# Designing a nanobody against the Fic protein

The target is Filamentation induced by cAMP protein Fic, from Pseudomonadota.

Target sequence: MLYMLDAVEKTAAEGITTIQDINSLLLDYKHCIRAKHKFYSQDLINNLFSYPYTKIEFVQHDLKVSRLTATRYLDVLAEDGLLVKRKFGRSNHYINEPLFRILTGEPPPTGE

Starting nanobody, numbered sequentially along the chain: QVQLQESGGGLEQPGGSLRLSCATSGVISRILIMGWYRQAPGKQRELVATFIRRPYPTYADFVEGRFTISRDNAKNTVYLQMNGLRPEDTAVYYCHAMAREGEDDKAYEYWGQGTQVTVSS

Folding the sequences together gives this model.
């Protein structure tokens, strides 16, 4: 009982730290994007933090913008260093690398 | 105001090494992003390496494991160790930072003056 309770307490504390790290990272992205780009929106931040990666199609759907506009947003964020553009198969993925590392403890895969 | 000053550029032979330094000065309340960009003649400026969060830097694909970014918080300095230099690495290298200042909810962007790296062919 005490051994299992100690393990549960450690796992819960690590989960709280992970959530705090993600929240801090989200605020950093919000401040950076809002400072540099008029296209900042809460929908964009939510998109970038729903998964450790995003795609042009996801941004089109979530922000209700054209493919050209979604591509422009994501490419600009990659030029800023906020996303890492990787090609997997025939589609480009834009990776939120700090978020990927928080969630998995590993660097994201390199593209093909 | 954050001020960035690069040093360590110069001329090298292919396969050589250089260590770039970027000293920060001024009042810094919170650095959000810090890293290096480069711009070759006639080309757009491009990311080389960046920190958004320690300890995990992000590198551009062309780095191919040859460069290492690091930070010394005690000295408010960021470094770019450049190994295996190639002629295509010839460019002006810029230190870059974004930081929050004061109680303002805004981040501000800062660039250094640049340091020239030239790799002979």
């Amino acid at each position: 009982m005490l051994y299992m309770l100690d393990a549960v307490e450690k796992t819960a504390a690590e989960g709280i730290t992970t959530i705090q790290d993600i929240n801090s990272l989200l605020l950093d992205y919000k401040h950076c994007i809002r400072a540099k780009h008029k296209f900042y929106s809460q929908d964009l931040i939510n998109n970038l933090f729903s998964y450790p990666y995003t795609k042009i199609e996801f941004v089109q759907h979530d922000l209700k913008v054209s493919r050209l506009t979604a591509t422009r947003y994501l490419d600009v964020l990659a030029e800023d260093g906020l996303l890492v553009k990787r090609k997997f198969g025939r589609s480009n993925h834009y990776i939120n690398e700090p978020l990927f590392r928080i969630l998995t403890g590993e660097p994201p895969p390199t593209g093909e | 105001q954050v001020q960035l000053q690069e040093s360590g550029g110069g001329l090298e032979q292919p396969g050589g090494s250089l260590r770039l330094s970027c000293a920060t000065s001024g009042v810094i309340s919170r650095i959000l992003i810090m890293g290096w960009y480069r711009q070759a003649p006639g080309k757009q400026r491009e990311l080389v390496a960046t920190f958004i969060r320690r300890p995990y830097p992000t590198y551009a694909d062309f780095v191919e494991g040859r460069f290492t970014i690091s930070r010394d918080n005690a000295k408010n300095t960021v470094y770019l160790q450049m190994n295996g230099l190639r002629p295509e690495d010839t460019a002006v290298y810029y230190c870059h930072a974004m930081a929050r200042e004061g109680e303002d909810d805004k981040a501000y962007e800062y660039w250094g003056q640049g340091t020239q790296v030239t790799v002979s062919s």

Nothing here comes from an experiment: all structures and effects on binding are computed predictions.

## The CDR1 and CDR3 loops

What does histidine in place of the binder's Leu32 do?

Prediction: The mutant ranks far lower than the starting design, our first reference. Leu32, in CDR1, rests against Asp28 and Cys32 on a target helix, and with histidine there the binder cannot be placed reliably. A polar ring may be a poor substitute for leucine's nonpolar contact.

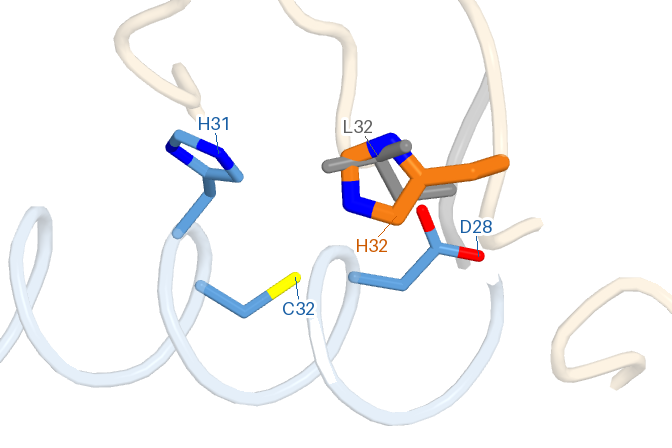
Histidine (orange) in place of Leu32 (gray), with target Asp28, His31 and Cys32 (blue). The close-ups each come from a single predicted structure, whose polar contacts are dashed; some don't hold up in repeat predictions, and the text doesn't count them.

What about glycine in place of Asp104 in CDR3?

Prediction: Predicted affinity is essentially unchanged, and the reference stays. Neither residue makes a lasting contact with the target, which probably explains why the acidic side chain is dispensable.

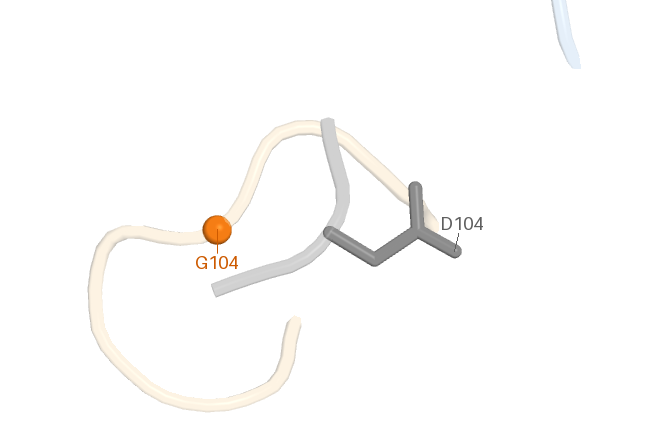
Glycine in place of Asp104, with no target residue near enough to draw.

## Around target Arg101 and Lys36

How does the binder fare with leucine in place of Ile33, arginine in place of Tyr56 and glutamine in place of Pro57?

Prediction: It ranks far lower. In the reference, Ile33 of CDR1 meets target Cys32, while in CDR2 Tyr56 lies against target Arg101 and Pro57 grazes target Glu97 and Arg101. The mutant has no dependable binding geometry, and this comparison cannot separate the three substitutions.

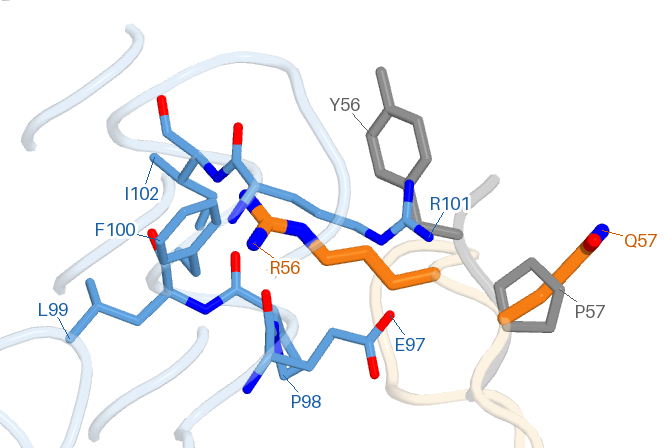
Arginine in place of Tyr56 and glutamine in place of Pro57, overlaid on the reference pose beside target Glu97 through Ile102.

Suppose the binder has leucine in place of Ile52, tryptophan in place of Tyr56 and threonine in place of Glu109?

Prediction: Predicted affinity is lower. Ile52 of CDR2 normally nestles against target Tyr29 and Leu82, Tyr56 meets target Arg101, and Glu109 of CDR3 forms a salt bridge with target Lys36. Altered branching, a larger ring or the missing charge could each contribute, but the mutant's placement is too uncertain to tell.

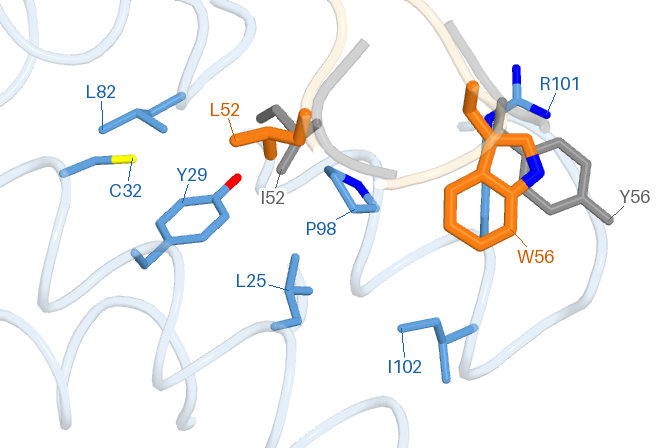
Leucine in place of Ile52 and tryptophan in place of Tyr56, with target residues including Tyr29, Leu82 and Arg101.

What does arginine in place of the binder's Tyr56 do alone?

Prediction: This mutant ranks lower. Its contacts are uncertain, but exchanging an aromatic ring for a positive charge beside target Arg101 plausibly brings repulsion. The triple mutant containing this arginine falls further, suggesting an added cost from the substitution at 33, at 57 or both.

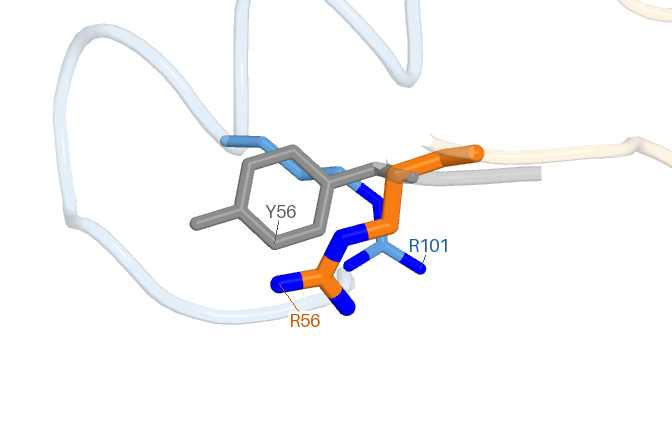
Arginine in place of Tyr56, beside target Arg101.

What follows from arginine in place of the binder's Glu109?

Prediction: Predicted affinity is far lower. Glutamate lies along target Lys36 and pairs with its positive charge. No trustworthy complex emerges with arginine, which presumably turns that attraction into repulsion.

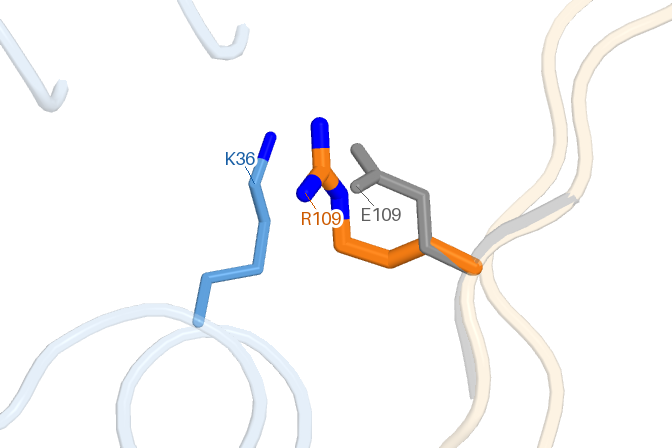
Arginine in place of Glu109, overlaid on the reference pose beside target Lys36.

And methionine in place of the same Glu109?

Prediction: The mutant ranks lower. Methionine could in principle lie along target Lys36, but it cannot form a salt bridge, and its contacts remain unresolved. Removing the negative charge costs less than reversing it, which supports a role for the charge pair.

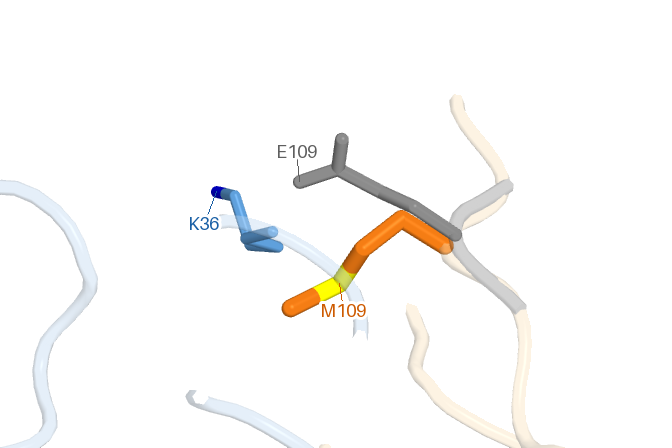
Methionine in place of Glu109, overlaid on the reference pose beside target Lys36.

## CDR1, CDR2 and the helix bearing target Asp28

What happens with lysine in place of Pro55 in CDR2?

Prediction: The mutant ranks higher and becomes the reference, so Lys55 is carried forward. Neither proline nor lysine touches the target consistently, leaving the gain unexplained by contacts at this position. Removing proline's backbone constraint may let the loop settle differently.

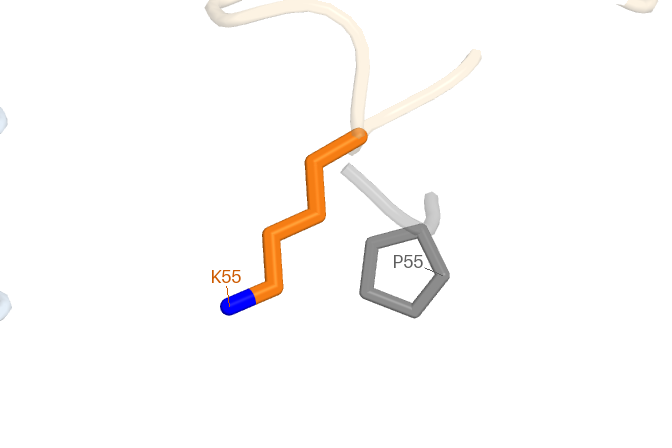
Lysine in place of Pro55, with no target residue near enough to draw.

How does lysine in place of the binder's Leu32 compare with this reference?

Prediction: Its predicted affinity is far lower. Leucine's contact with target Asp28 and Cys32 gives way to an ill-defined complex. Although lysine might pair with the aspartate, the result suggests that nonpolar contact matters more here than an opposite charge.

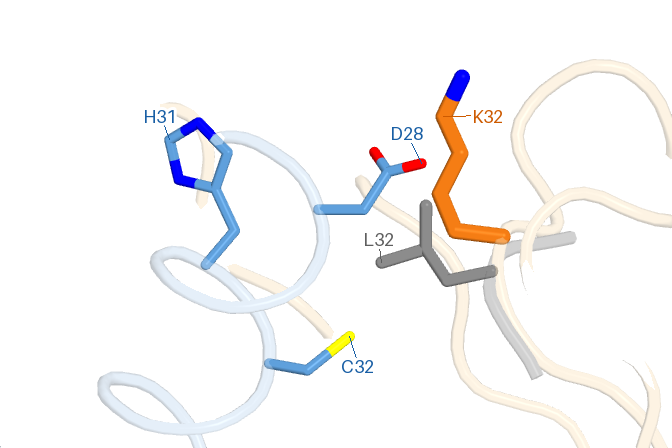
Lysine in place of Leu32, with target Asp28, His31 and Cys32.

What about tyrosine in place of that Leu32?

Prediction: It ranks lower. Tyrosine keeps the contacts with target Asp28 and Cys32, while binder Arg53 gains a contact with target Ser24 and binder Lys55 a salt bridge with target Asp21. These additions do not explain the decline; perhaps the bulky ring fits the helix less comfortably than leucine.

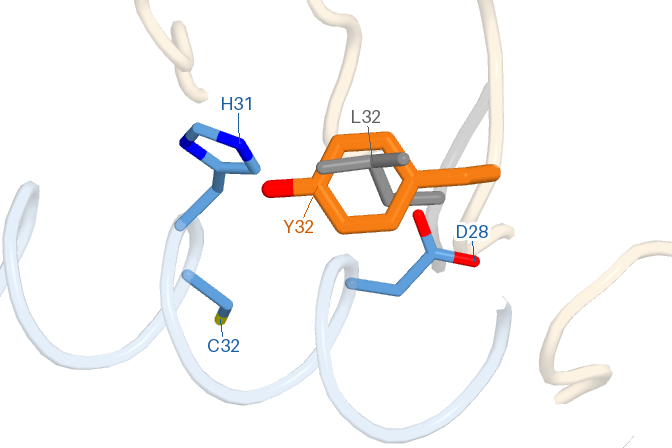
Tyrosine in place of Leu32, with target Asp28, His31 and Cys32.

What if the binder takes lysine in place of Arg53, histidine in place of Tyr56 and lysine in place of Arg100?

Prediction: Together they give far lower predicted affinity. In the current reference, Arg53 lies against target Leu25 and forms a salt bridge with target Asp28. Tyr56 meets target Pro98, Arg101 and Ile102, and Arg100 of CDR3 rests on target His31. The mutant cannot be positioned with confidence. Keeping the charges and a ring is apparently insufficient, though no single substitution can be blamed.

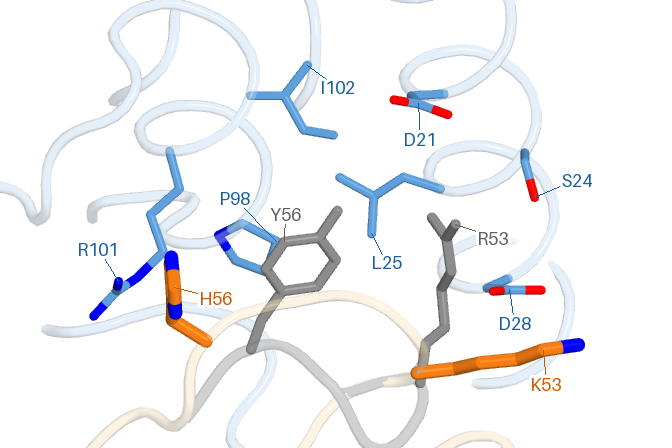
Lysine in place of Arg53 and histidine in place of Tyr56, overlaid on the reference pose with target residues including Leu25, Asp28, Pro98 and Arg101.

## CDR2 from target Leu25 to Glu97

What is the effect of aspartate in place of the binder's Thr58?

Prediction: The mutant ranks far lower. Threonine only brushes target Gly81, Val84 and Glu97, and with aspartate the binding arrangement is uncertain. A negative charge probably suits neither the nonpolar valine nor the acidic glutamate.

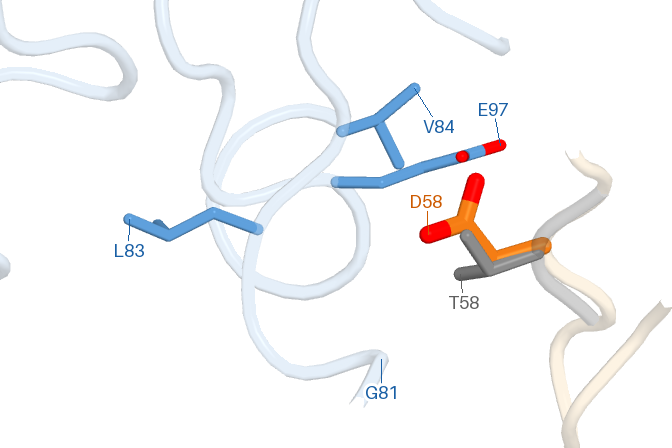
Aspartate in place of Thr58, overlaid on the reference pose with target Gly81, Leu83, Val84 and Glu97.

How does leucine in place of the binder's Arg53 fare?

Prediction: Predicted affinity is lower. Leucine still reaches target Leu25 but gives up the contact and salt bridge with target Asp28. Elsewhere, binder Ala107 and Glu109 lose their close fit against target His31 and Lys36, respectively. Removing a polar partner for Asp28 may account for part of the cost.

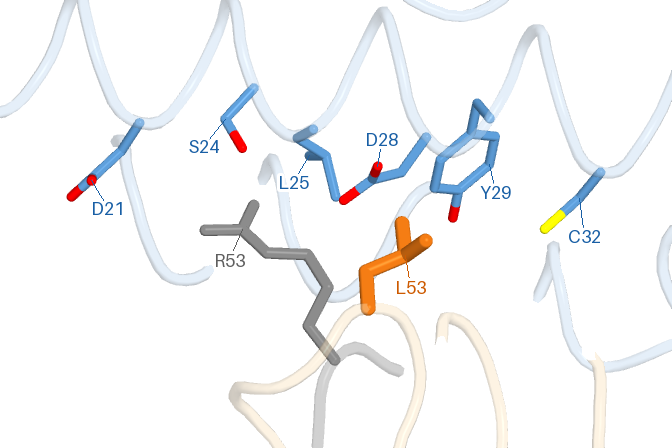
Leucine in place of Arg53, with target residues including Ser24, Leu25 and Asp28.

What does isoleucine in place of the binder's Thr58 do?

Prediction: This mutant ranks far higher and becomes the reference, carrying Lys55 and Ile58. Where threonine only skims the surface, isoleucine sits against target Val84 and Glu97, and binder Arg53 gains a contact with target Ser24. Isoleucine keeps threonine's branching near the backbone but is larger and nonpolar, which likely suits the valine and the carbon portion of the glutamate.

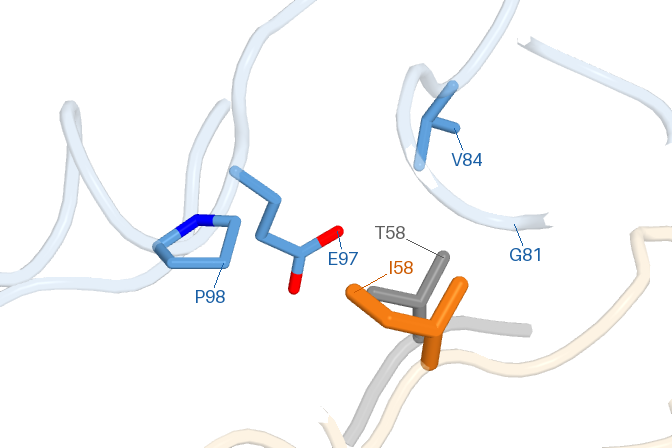
Isoleucine in place of Thr58, with target Gly81, Val84, Glu97 and Pro98.

And phenylalanine in place of that Ile58?

Prediction: Predicted affinity is far lower. Isoleucine's fit against target Val84 and Glu97 is replaced by no reliable arrangement. Both side chains are nonpolar, so the ring's size or shape is the likely problem.

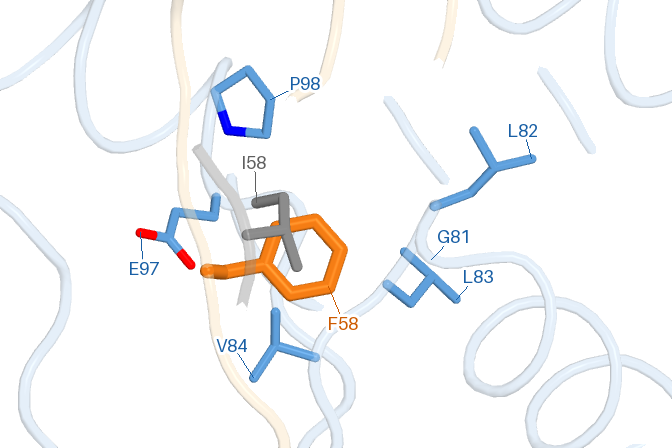
Phenylalanine in place of Ile58, with target residues including Leu82, Val84 and Glu97.

## CDR2 and CDR3 along the target helix

What comes of serine in place of Arg53, isoleucine in place of Met98 and tyrosine in place of Lys106 in the binder?

Prediction: The mutant ranks higher, and all three substitutions enter the reference. Ser53 makes a hydrogen bond to target Asp28, replacing arginine's salt bridge and its contacts with target Ser24 and Leu25. In CDR3, Ile98 keeps methionine's contacts with target Cys32 and Lys36, and Tyr106 grazes target Arg34 where lysine had no regular partner.

Other contacts shift too. Binder Arg30 gains a hydrogen bond to target Ser24, Leu32 reaches target His31, and Tyr56 gains target Leu25 while losing Arg101. Binder Ile58 and Arg100 lose their contacts with target Val84 and His31, respectively. The loops may fit better overall, but no one substitution can take the credit.

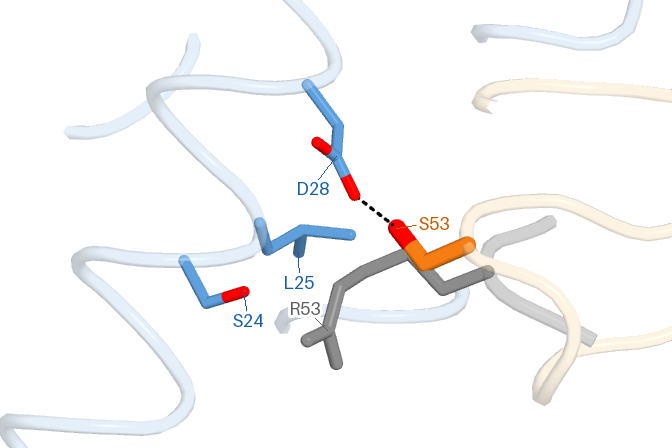
Serine in place of Arg53, with target Ser24, Leu25 and Asp28.

What happens with glutamate in place of Gly102 in CDR3?

Prediction: The ranking is about level, and the reference keeps glycine. Neither residue engages the target steadily, so the added charge probably has little to act on.

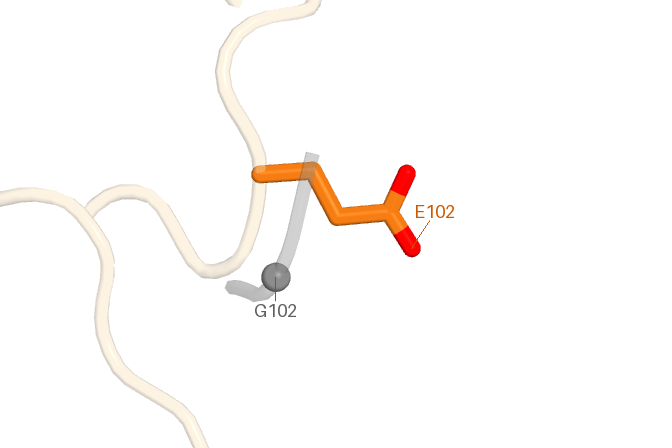
Glutamate in place of Gly102, with no target residue near enough to draw.

## The whole interface

The best design has serine in place of Arg53, lysine in place of Pro55, isoleucine in place of Thr58, isoleucine in place of Met98 and tyrosine in place of Lys106. It ranks far higher than the starting nanobody, and its interface is predicted with confidence.

Final sequence: QVQLQESGGGLEQPGGSLRLSCATSGVISRILIMGWYRQAPGKQRELVATFISRKYPIYADFVEGRFTISRDNAKNTVYLQMNGLRPEDTAVYYCHAIAREGEDDYAYEYWGQGTQVTVSS

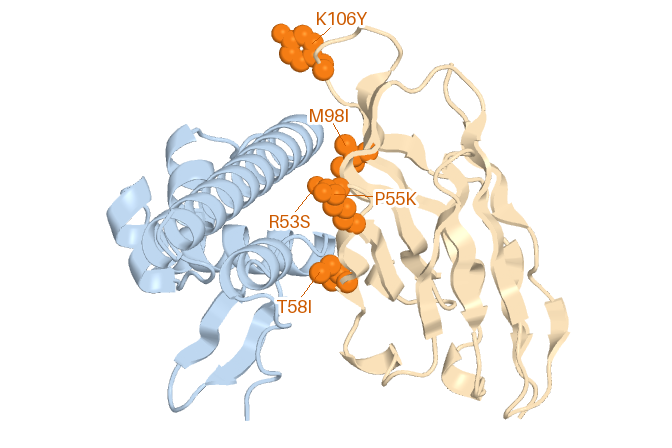
The final complex, with the target pale blue, the binder pale orange and the side chains that differ from the start as orange spheres.

The predictions favor medium-sized, branched nonpolar side chains at the heart of this interface. Binder Leu32, Ile33 and Ile98 gather around target Cys32, Ile52 meets target Tyr29, Leu82 and Pro98, and Ile58 lies against target Glu97. The evidence is clearest at 32 and 58, where single substitutions isolate the effect. Aromatic Tyr56 covers target Leu25, Pro98 and Ile102.

Around these, the predictions favor matched polar partners: an acid at binder position 109 for target Lys36, and probably a hydrogen-bond donor at 53 for target Asp28. Binder Arg30 also pairs with target Asp28, while in the framework Asp61 pairs with target Arg86 and Tyr37 hydrogen-bonds to the backbone of target Glu79, though no mutant tests these three. Lysine is preferred to proline at binder position 55, and positions 102 and 104 tolerate the substitutions tried.

On the binder, the predictions argue against rings or a positive charge at 32, leucine at 53, arginine at 56, an acid or a bulky ring at 58, and removal or reversal of the negative charge at 109.